# Substitutions in a minibinder against RaiA

The target was the ribosome-associated translation inhibitor RaiA from Planctomycetia.

Target sequence: MDMQITFSVRRGSVSNLTTEKMQAKIEKLQKFYERISSVEVTIDLEDRENPALTLLLKAEPKKEFVVQAQSGELFASLDESLKKMEQQLKKYKEKLTDTRPEQK

Starting binder: MLEVKKGKKLYIYNTDTKEITEYEIIEVEEENGSYILDVKSKEGKPVTVDFPKKKLTKDPDIIEKILKNVEASKPVRAGKLYIFLEE

Computed backbone of the complex, before any changes:
């Protein structure tokens, strides 16, 4: 299943090369949950040295994840947002397949 | 005081579409300076929200300013705002 990745940049602009590098990192999220339909990336450049990133991930059938990070320059914020998203996707997949063996 | 807990409302304002969506908080977790919230829309769509604690606002003046700017078609330049109200 191909995920759609879109970028929205506020109060500034980023180059196509930058968004291509970001897209390559975002595509790795499929390793953690294969049914991702889209990732919408909002980049807010009000503080150009410390941009805020918001990722809205839509997963099938009816789940959404929203993470936000603002932890340094653009790729630092991206890496943190992806780490947050990875953790949430792993947790969600575990809930869907959660099998409780013997419990005390 | 600021209280994030099960049963409270969370509002997400999308500055691109000018839409505000209401969610109910189902589960709360805190990790590394962030709230991790499992929320549900009025239609029952489950959403997980993971955002820095400092981005959360309960300030009724900020919420009213956002609502007035949407009605007046004035720009709000804060990116996406995560807003919740205590009862």
């Amino acid at each position: 299943m191909d995920m759609q990745i879109t970028f929205s940049v506020r109060r500034g602009s980023v180059s196509n090369l930058t968004t291509e590098k970001m897209q390559a990192k975002i595509e790795k999220l499929q390793k953690f949950y294969e049914r991702i339909s889209s990732v919408e990336v909002t980049i807010d450049l009000e503080d150009r040295e410390n941009p805020a990133l918001t990722l809205l991930l839509k997963a099938e059938p009816k789940k959404e994840f929203v993470v936000q990070a603002q932890s340094g320059e653009l790729f630092a914020s991206l890496d943190e947002s992806l780490k947050k998203m990875e953790q949430q996707l792993k947790k969600y997949k575990e809930k869907l397949t959660d099998t409780r063996p013997e419990q005390k | 005081m600021l209280e994030v807990k099960k049963g409270k409302k969370l509002y997400i304002y999308n500055t691109d579409t000018k839409e505000i969506t209401e969610y109910e908080i189902i589960e709360v977790e805190e990790e590394n300076g962030s709230y991790i919230l499992d929320v549900k829309s009025k239609e029952g769509k489950p959403v997980t929200v993971d955002f820095p604690k400092k981005k959360l606002t309960k300030d009724p003046d900020i919420i009213e300013k956002i609502l007035k700017n949407v009605e007046a078609s004035k720009p709000v330049r804060a990116g996406k705002l995560y807003i919740f109200l205590e009862e």

All structures and binding outcomes here were computed, not measured.

## K45M, P46D, A78V, Y82R

Placed in the starting binder, the first reference, these substitutions seemed inconsequential for predicted binding. M45 gave up a salt bridge to target E64, while D46 formed one with target K63, so the changes may have offset each other. V78 reached target V66, and R82 made no lasting contact. The reference stayed.

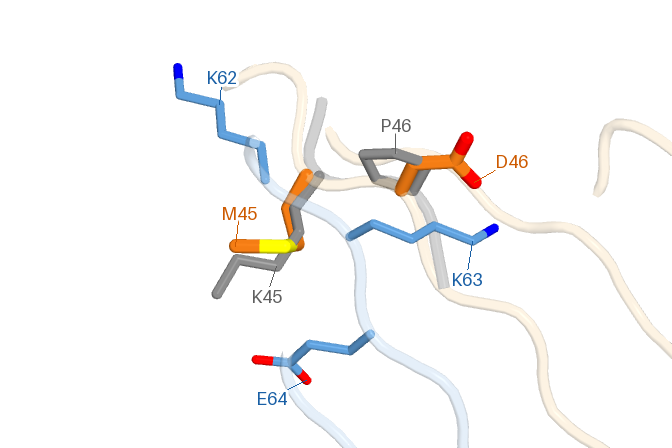
P46D and K45M beside target K62, K63 and E64, with old side chains gray, new ones orange and target residues blue. Only one of the repeated predictions is pictured each time, with dashes for its possible hydrogen bonds; only those that persist from model to model count as bonds in the text.

## D16P, V47F

The predicted effect of this pair was sharply reduced engagement. Binder D16 had paired with target R10, and V47 had rested against target E64. The mutant could not be placed reliably, leaving the lost charge and the added bulk as possible causes.

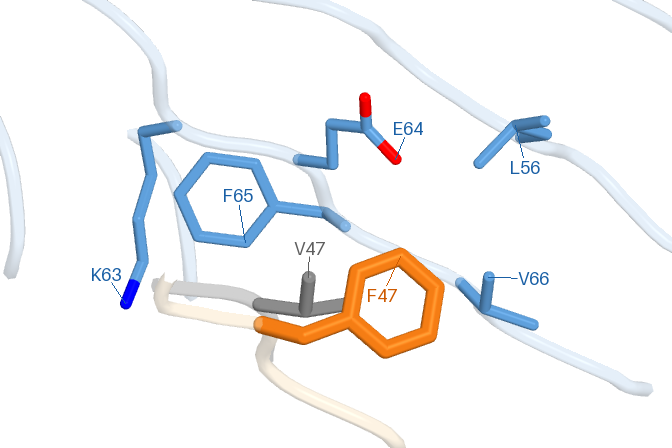
V47F with target L56 and K63 through V66.

## T15E, E31L, P46Q, V47D

With these four, predicted binding went down. Q46 lost proline's backbone hydrogen bond to target E64, and D47 put a negative charge beside that same glutamate, a plausible source of repulsion. Bonds to target Q68 and Q70 also disappeared. Binder positions 15 and 31 had little or no contact either way.

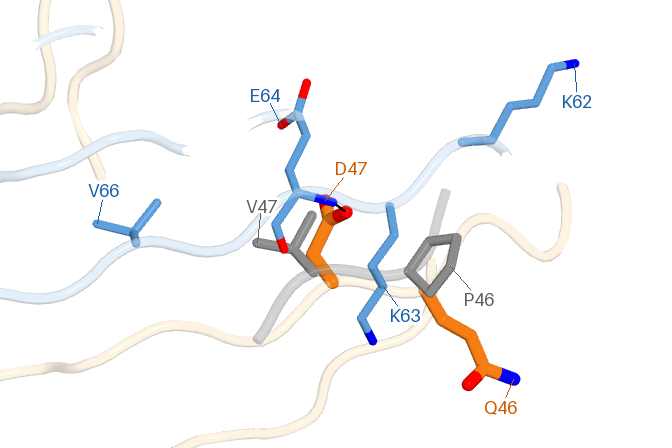
P46Q and V47D near target K62, K63, E64 and V66.

## K45D, P52L, K54S, A78M

Introducing this set gave tighter predicted binding, and the mutant became the reference. Where alanine had only grazed the target, M78 lay across target V66, V67 and Q68. L52 added a backbone hydrogen bond to target Q68. D45 traded the salt bridge with target E64 for contact with K62, and S54 stayed clear. Methionine's long nonpolar chain plausibly helped, but it was not tested alone.

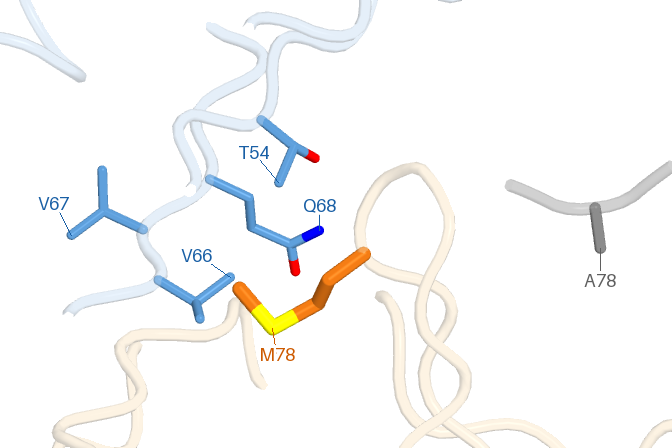
A78M with target T54 and V66 through Q68, the old binder overlaid on the new pose.

## F51E, R77Q

This pair seemed to diminish predicted affinity greatly, and no dependable complex emerged. Binder R77 had bonded to target Q68 through the backbone. F51 had hardly met the target, so a charge there may instead have disturbed the binder's own packing.

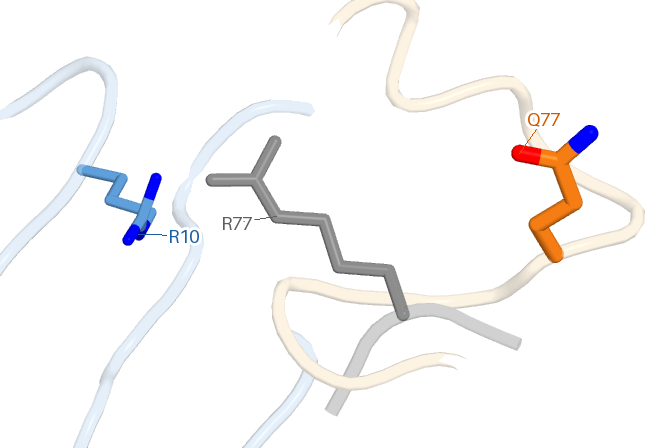
R77Q near target R10, the mutant overlaid on the earlier pose.

## E29Q, L52S, G79I

In the reference, these substitutions appeared highly unfavorable to modelled binding. Q29 lost the salt bridge to target K91, S52 the backbone bond to target Q68, and I79 the backbone bond to target T54. The binder shifted, pulling M78 off target V67 and Q68. A branched side chain may have fitted poorly in the glycine's loop.

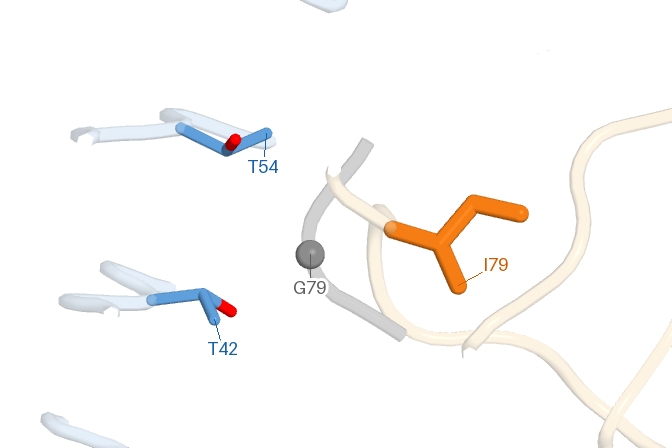
G79I beside target T42 and T54.

## P46Y, T48K

Predicted engagement was reduced by this pair, despite new contacts. Y46 reached target F65 and Y92. K48 kept its backbone pairing but exchanged a hydrogen bond to target K63 for one to Q88. Binder K80 also came near target K58, so positive charge on a lysine-rich surface may have outweighed the added packing.

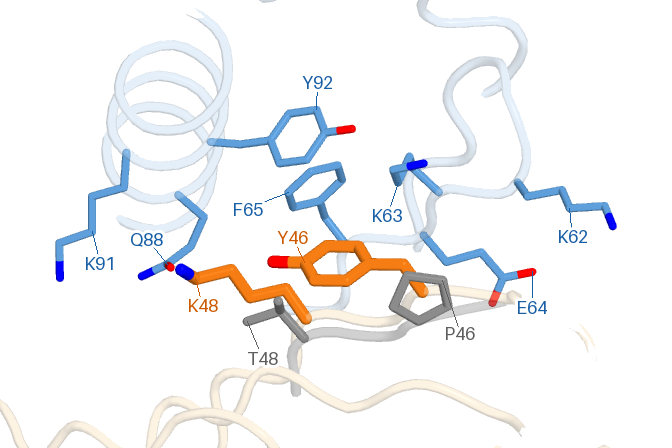
T48K and P46Y among target K62 through F65, Q88, K91 and Y92.

## T48Y, K55Q, R77A

Computed binding fell with this trio. Y48 lost the hydrogen bond to target K63, Q55 the one to target Q70, and A77 the backbone bond to target Q68. The binder moved, also breaking links to target K84 and K91. Tyrosine may have been too large for threonine's place.

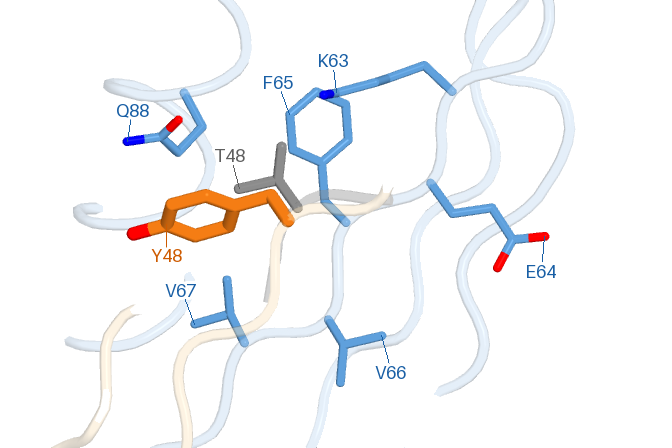
T48Y against target K63 through V67 and Q88.

## V47K, V49M, M78L

When these went in, predicted binding became far looser, with no trustworthy arrangement to inspect. Binder V47 had touched target E64, V49 had skimmed target V66, and M78 had covered target V66 through Q68. Replacing strand-favoring valines may have unsettled the binder's pairing strand.

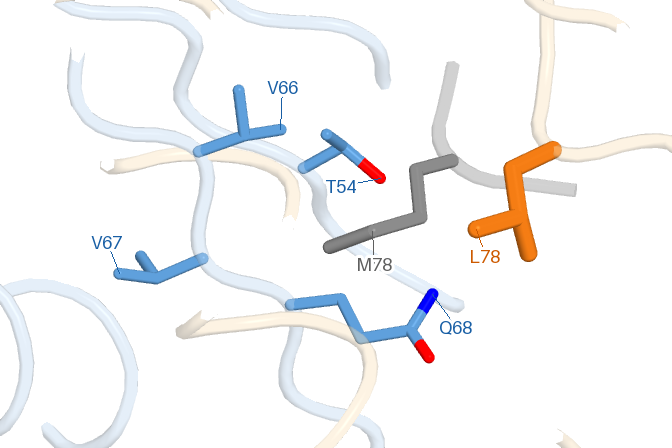
M78L with target T54 and V66 through Q68, the mutant superimposed on the earlier pose.

## G44W, P46Y, F51N, R77Y

These four seemed to cut predicted affinity severely. Binder P46 and R77 had made backbone bonds to target E64 and Q68, respectively, but the mutant's placement was too uncertain to explain the result. As with F51E, a polar replacement for binder F51 accompanied a large loss, though R77 changed both times too.

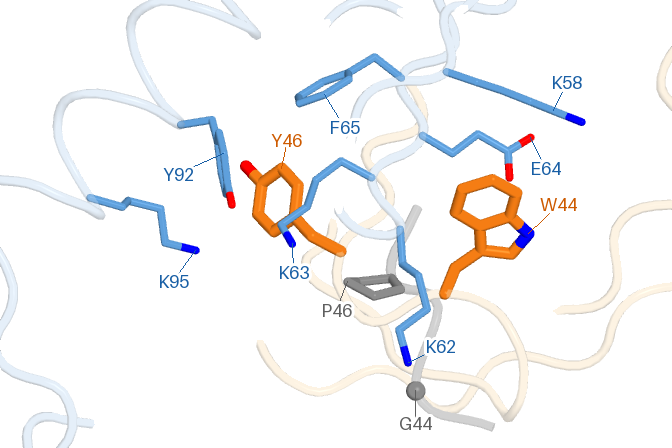
P46Y and G44W near target K58, K62 through F65, Y92 and K95.

## I36M, P46H

Added to the reference, this pair looked unfavorable to predicted binding. M36 settled against target Q88, while H46 kept the backbone bond to target E64 and added hydrogen bonds to K62 and K63. The contacts did not explain the decline.

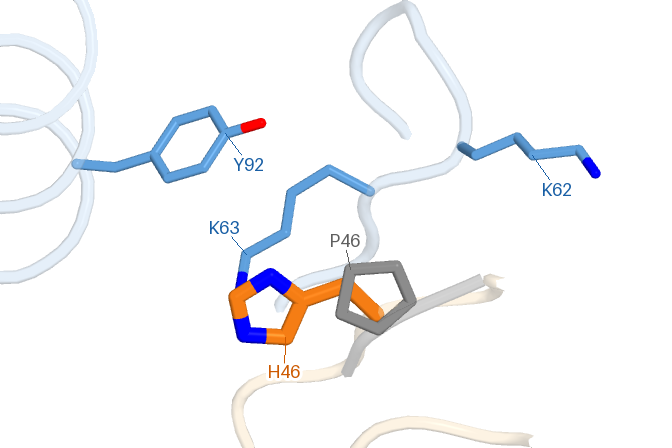
P46H beside target K62, K63 and Y92.

## K74F, K80D

The computed effect of this pair was improved engagement, making it the reference. Binder position 74 had no lasting target contact, and D80 replaced a salt bridge to target E40 with a like-charge approach, which would normally hurt. Binder V49 did close onto target V66, so the benefit may have been indirect.

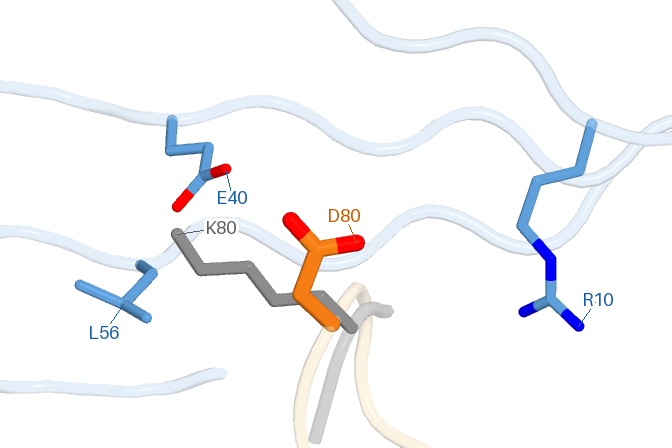
K80D with target R10, E40 and L56.

## D38T, P46T, T48A, M78H

Predicted binding dropped steeply with these substitutions, and the binder found no convincing position. D38 had only brushed target K95, and P46 had paired with target E64 by its backbone. Alanine could not supply T48's side-chain hydrogen bond to target K63, and histidine was probably a poor substitute for M78 over the target's valines.

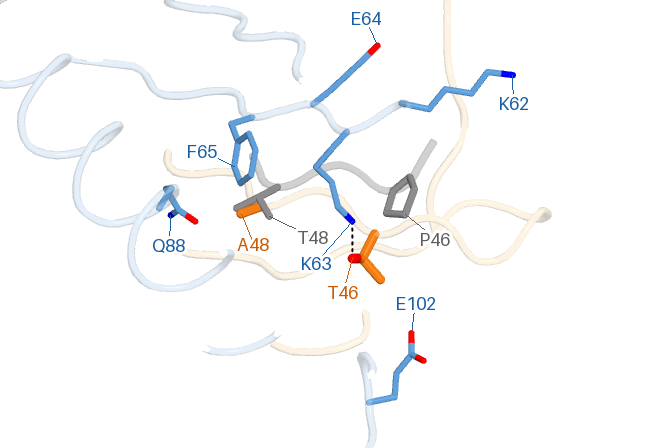
T48A and P46T near target K62 through F65 and Q88.

## P46K, P75I, R77K

Bringing in these three tightened predicted binding, and they were carried forward. K46 extended the backbone pairing to target K62, which also gained a backbone bond from binder E43. Unlike proline, lysine has a backbone NH to donate, although earlier mutants had made this pairing without improving. K77 kept its bond to target Q68 and no longer crowded target R10, possibly easing repulsion. I75 stayed off the interface.

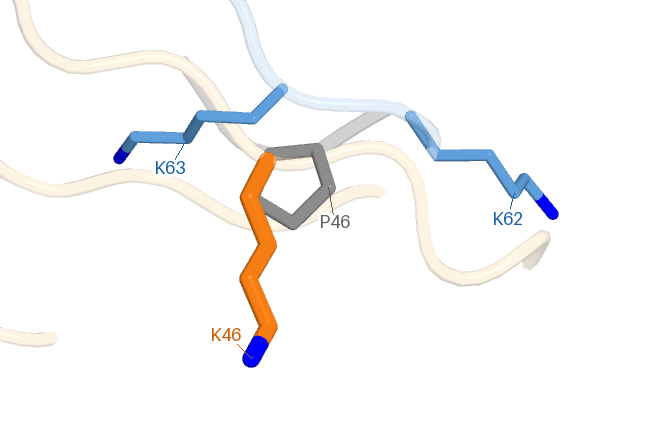
P46K beside target K62 and K63.

## G44A, V47A

These small changes seemed to weaken predicted affinity drastically, leaving no reliable complex. Binder G44 had lain at the edge of target K62, and V47 against target E64. Alanine might have restricted the backbone at the first site or removed needed packing at the second.

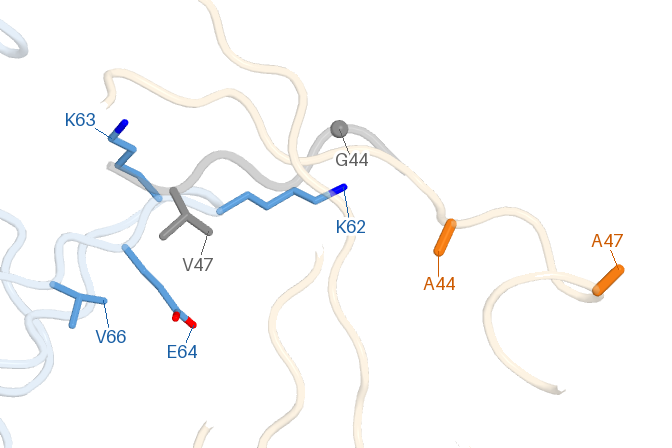
V47A and G44A with target K62, K63, E64 and V66, the mutant overlaid on the earlier pose.

## E27V, I36F, D50E, K77E

In the reference, this set appeared to work against predicted binding. V27 lost salt bridges to target K91 and K95. E50 kept its salt bridge to target K84 but lost backbone pairing with Q68. F36 remained marginal at target Q88, and a new salt bridge from E77 to target R10 apparently did not compensate.

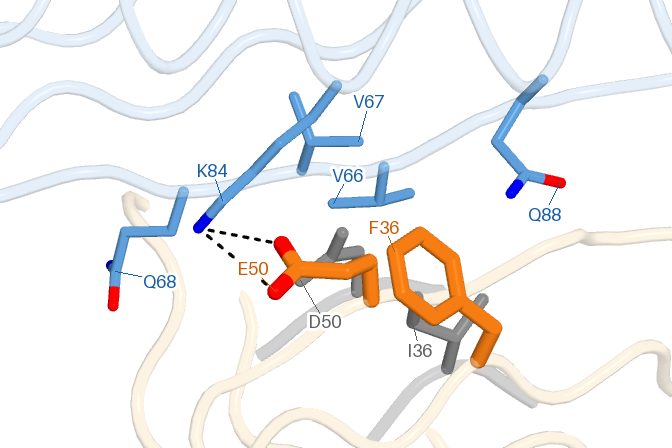
D50E and I36F near target V66 through Q68, K84 and Q88.

## K46L, D50E, L52N, D80E

Modelled engagement with these four was comparable to the reference, which was retained. L46 preserved the backbone pairing, suggesting lysine was not essential. E50 and N52 lost their bonds to target Q68, and E50 and E80 traded salt bridges with target K84 and R10 for hydrogen bonds to Q88 and S8. Why this cost so little was unclear.

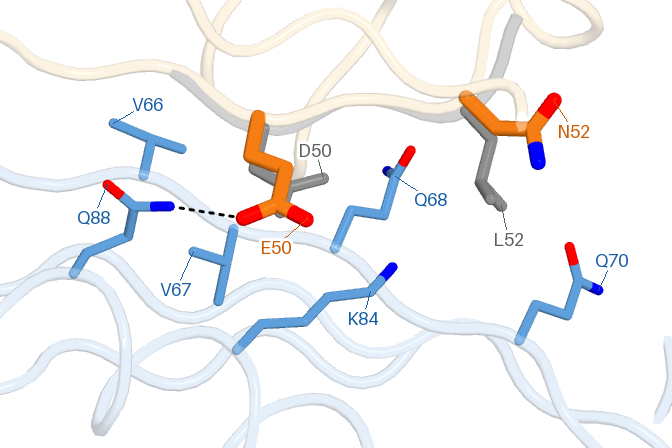
D50E and L52N with target V66 through Q68, Q70, K84 and Q88.

## K46T, V49F, D50E, G79K

Here predicted binding went far down. K79 lost glycine's backbone bond to target T54 and brought positive charge against target R10. Binder M78 left target V67, and binder L81 left target V66, while T46 and F49 kept their predecessors' contacts. E50 behaved as in the previous, tolerated mutant, making G79K a plausible but unisolated cause.

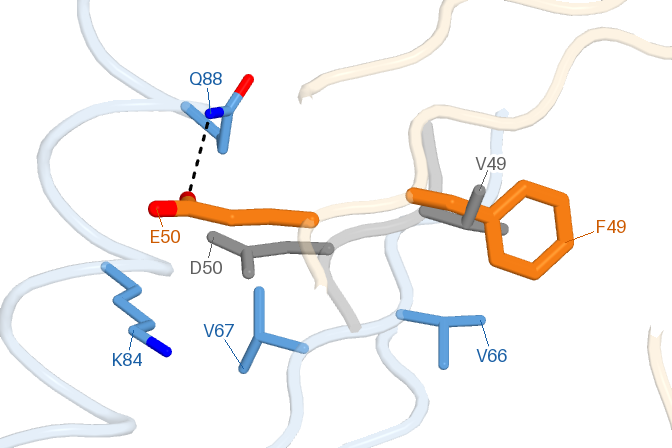
D50E and V49F beside target V66, V67, K84 and Q88.

## What the predictions favored

The best design combined K45D, P46K, P52L, K54S, K74F, P75I, R77K, A78M and K80D. It had a confidently modelled interface and was predicted to bind far better than the start.

Final binder: MLEVKKGKKLYIYNTDTKEITEYEIIEVEEENGSYILDVKSKEGDKVTVDFLKSKLTKDPDIIEKILKNVEASFIVKMGDLYIFLEE

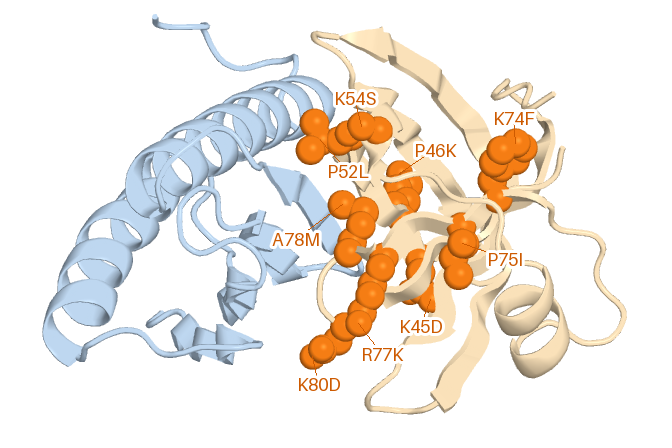
The final complex, with the target pale blue, the binder pale orange and side chains changed from the start as orange spheres.

The predictions favored a binder strand, positions 46 to 50, paired backbone to backbone with target K62, E64, V66 and Q68. Lysine or leucine served at binder position 46, followed by the compact, branched V47, T48 and V49. Aspartate at 50 kept the pairing with target Q68 that glutamate lost. Alongside, the best design laid nonpolar M78 and L81 over target V66 and kept G79 against target T54.

Around that core, acidic binder residues met basic target ones: E27, E29 and D38 at target K91 and K95, D45 at target K62, D50 at target K84, and D80 at target R10.

The predictions disfavored mutants that replaced binder V47 or T48, made F51 polar, or put a large side chain at G79, and extra contacts alone did not ensure a gain. Because substitutions always came in groups, these single-position preferences remained inferences.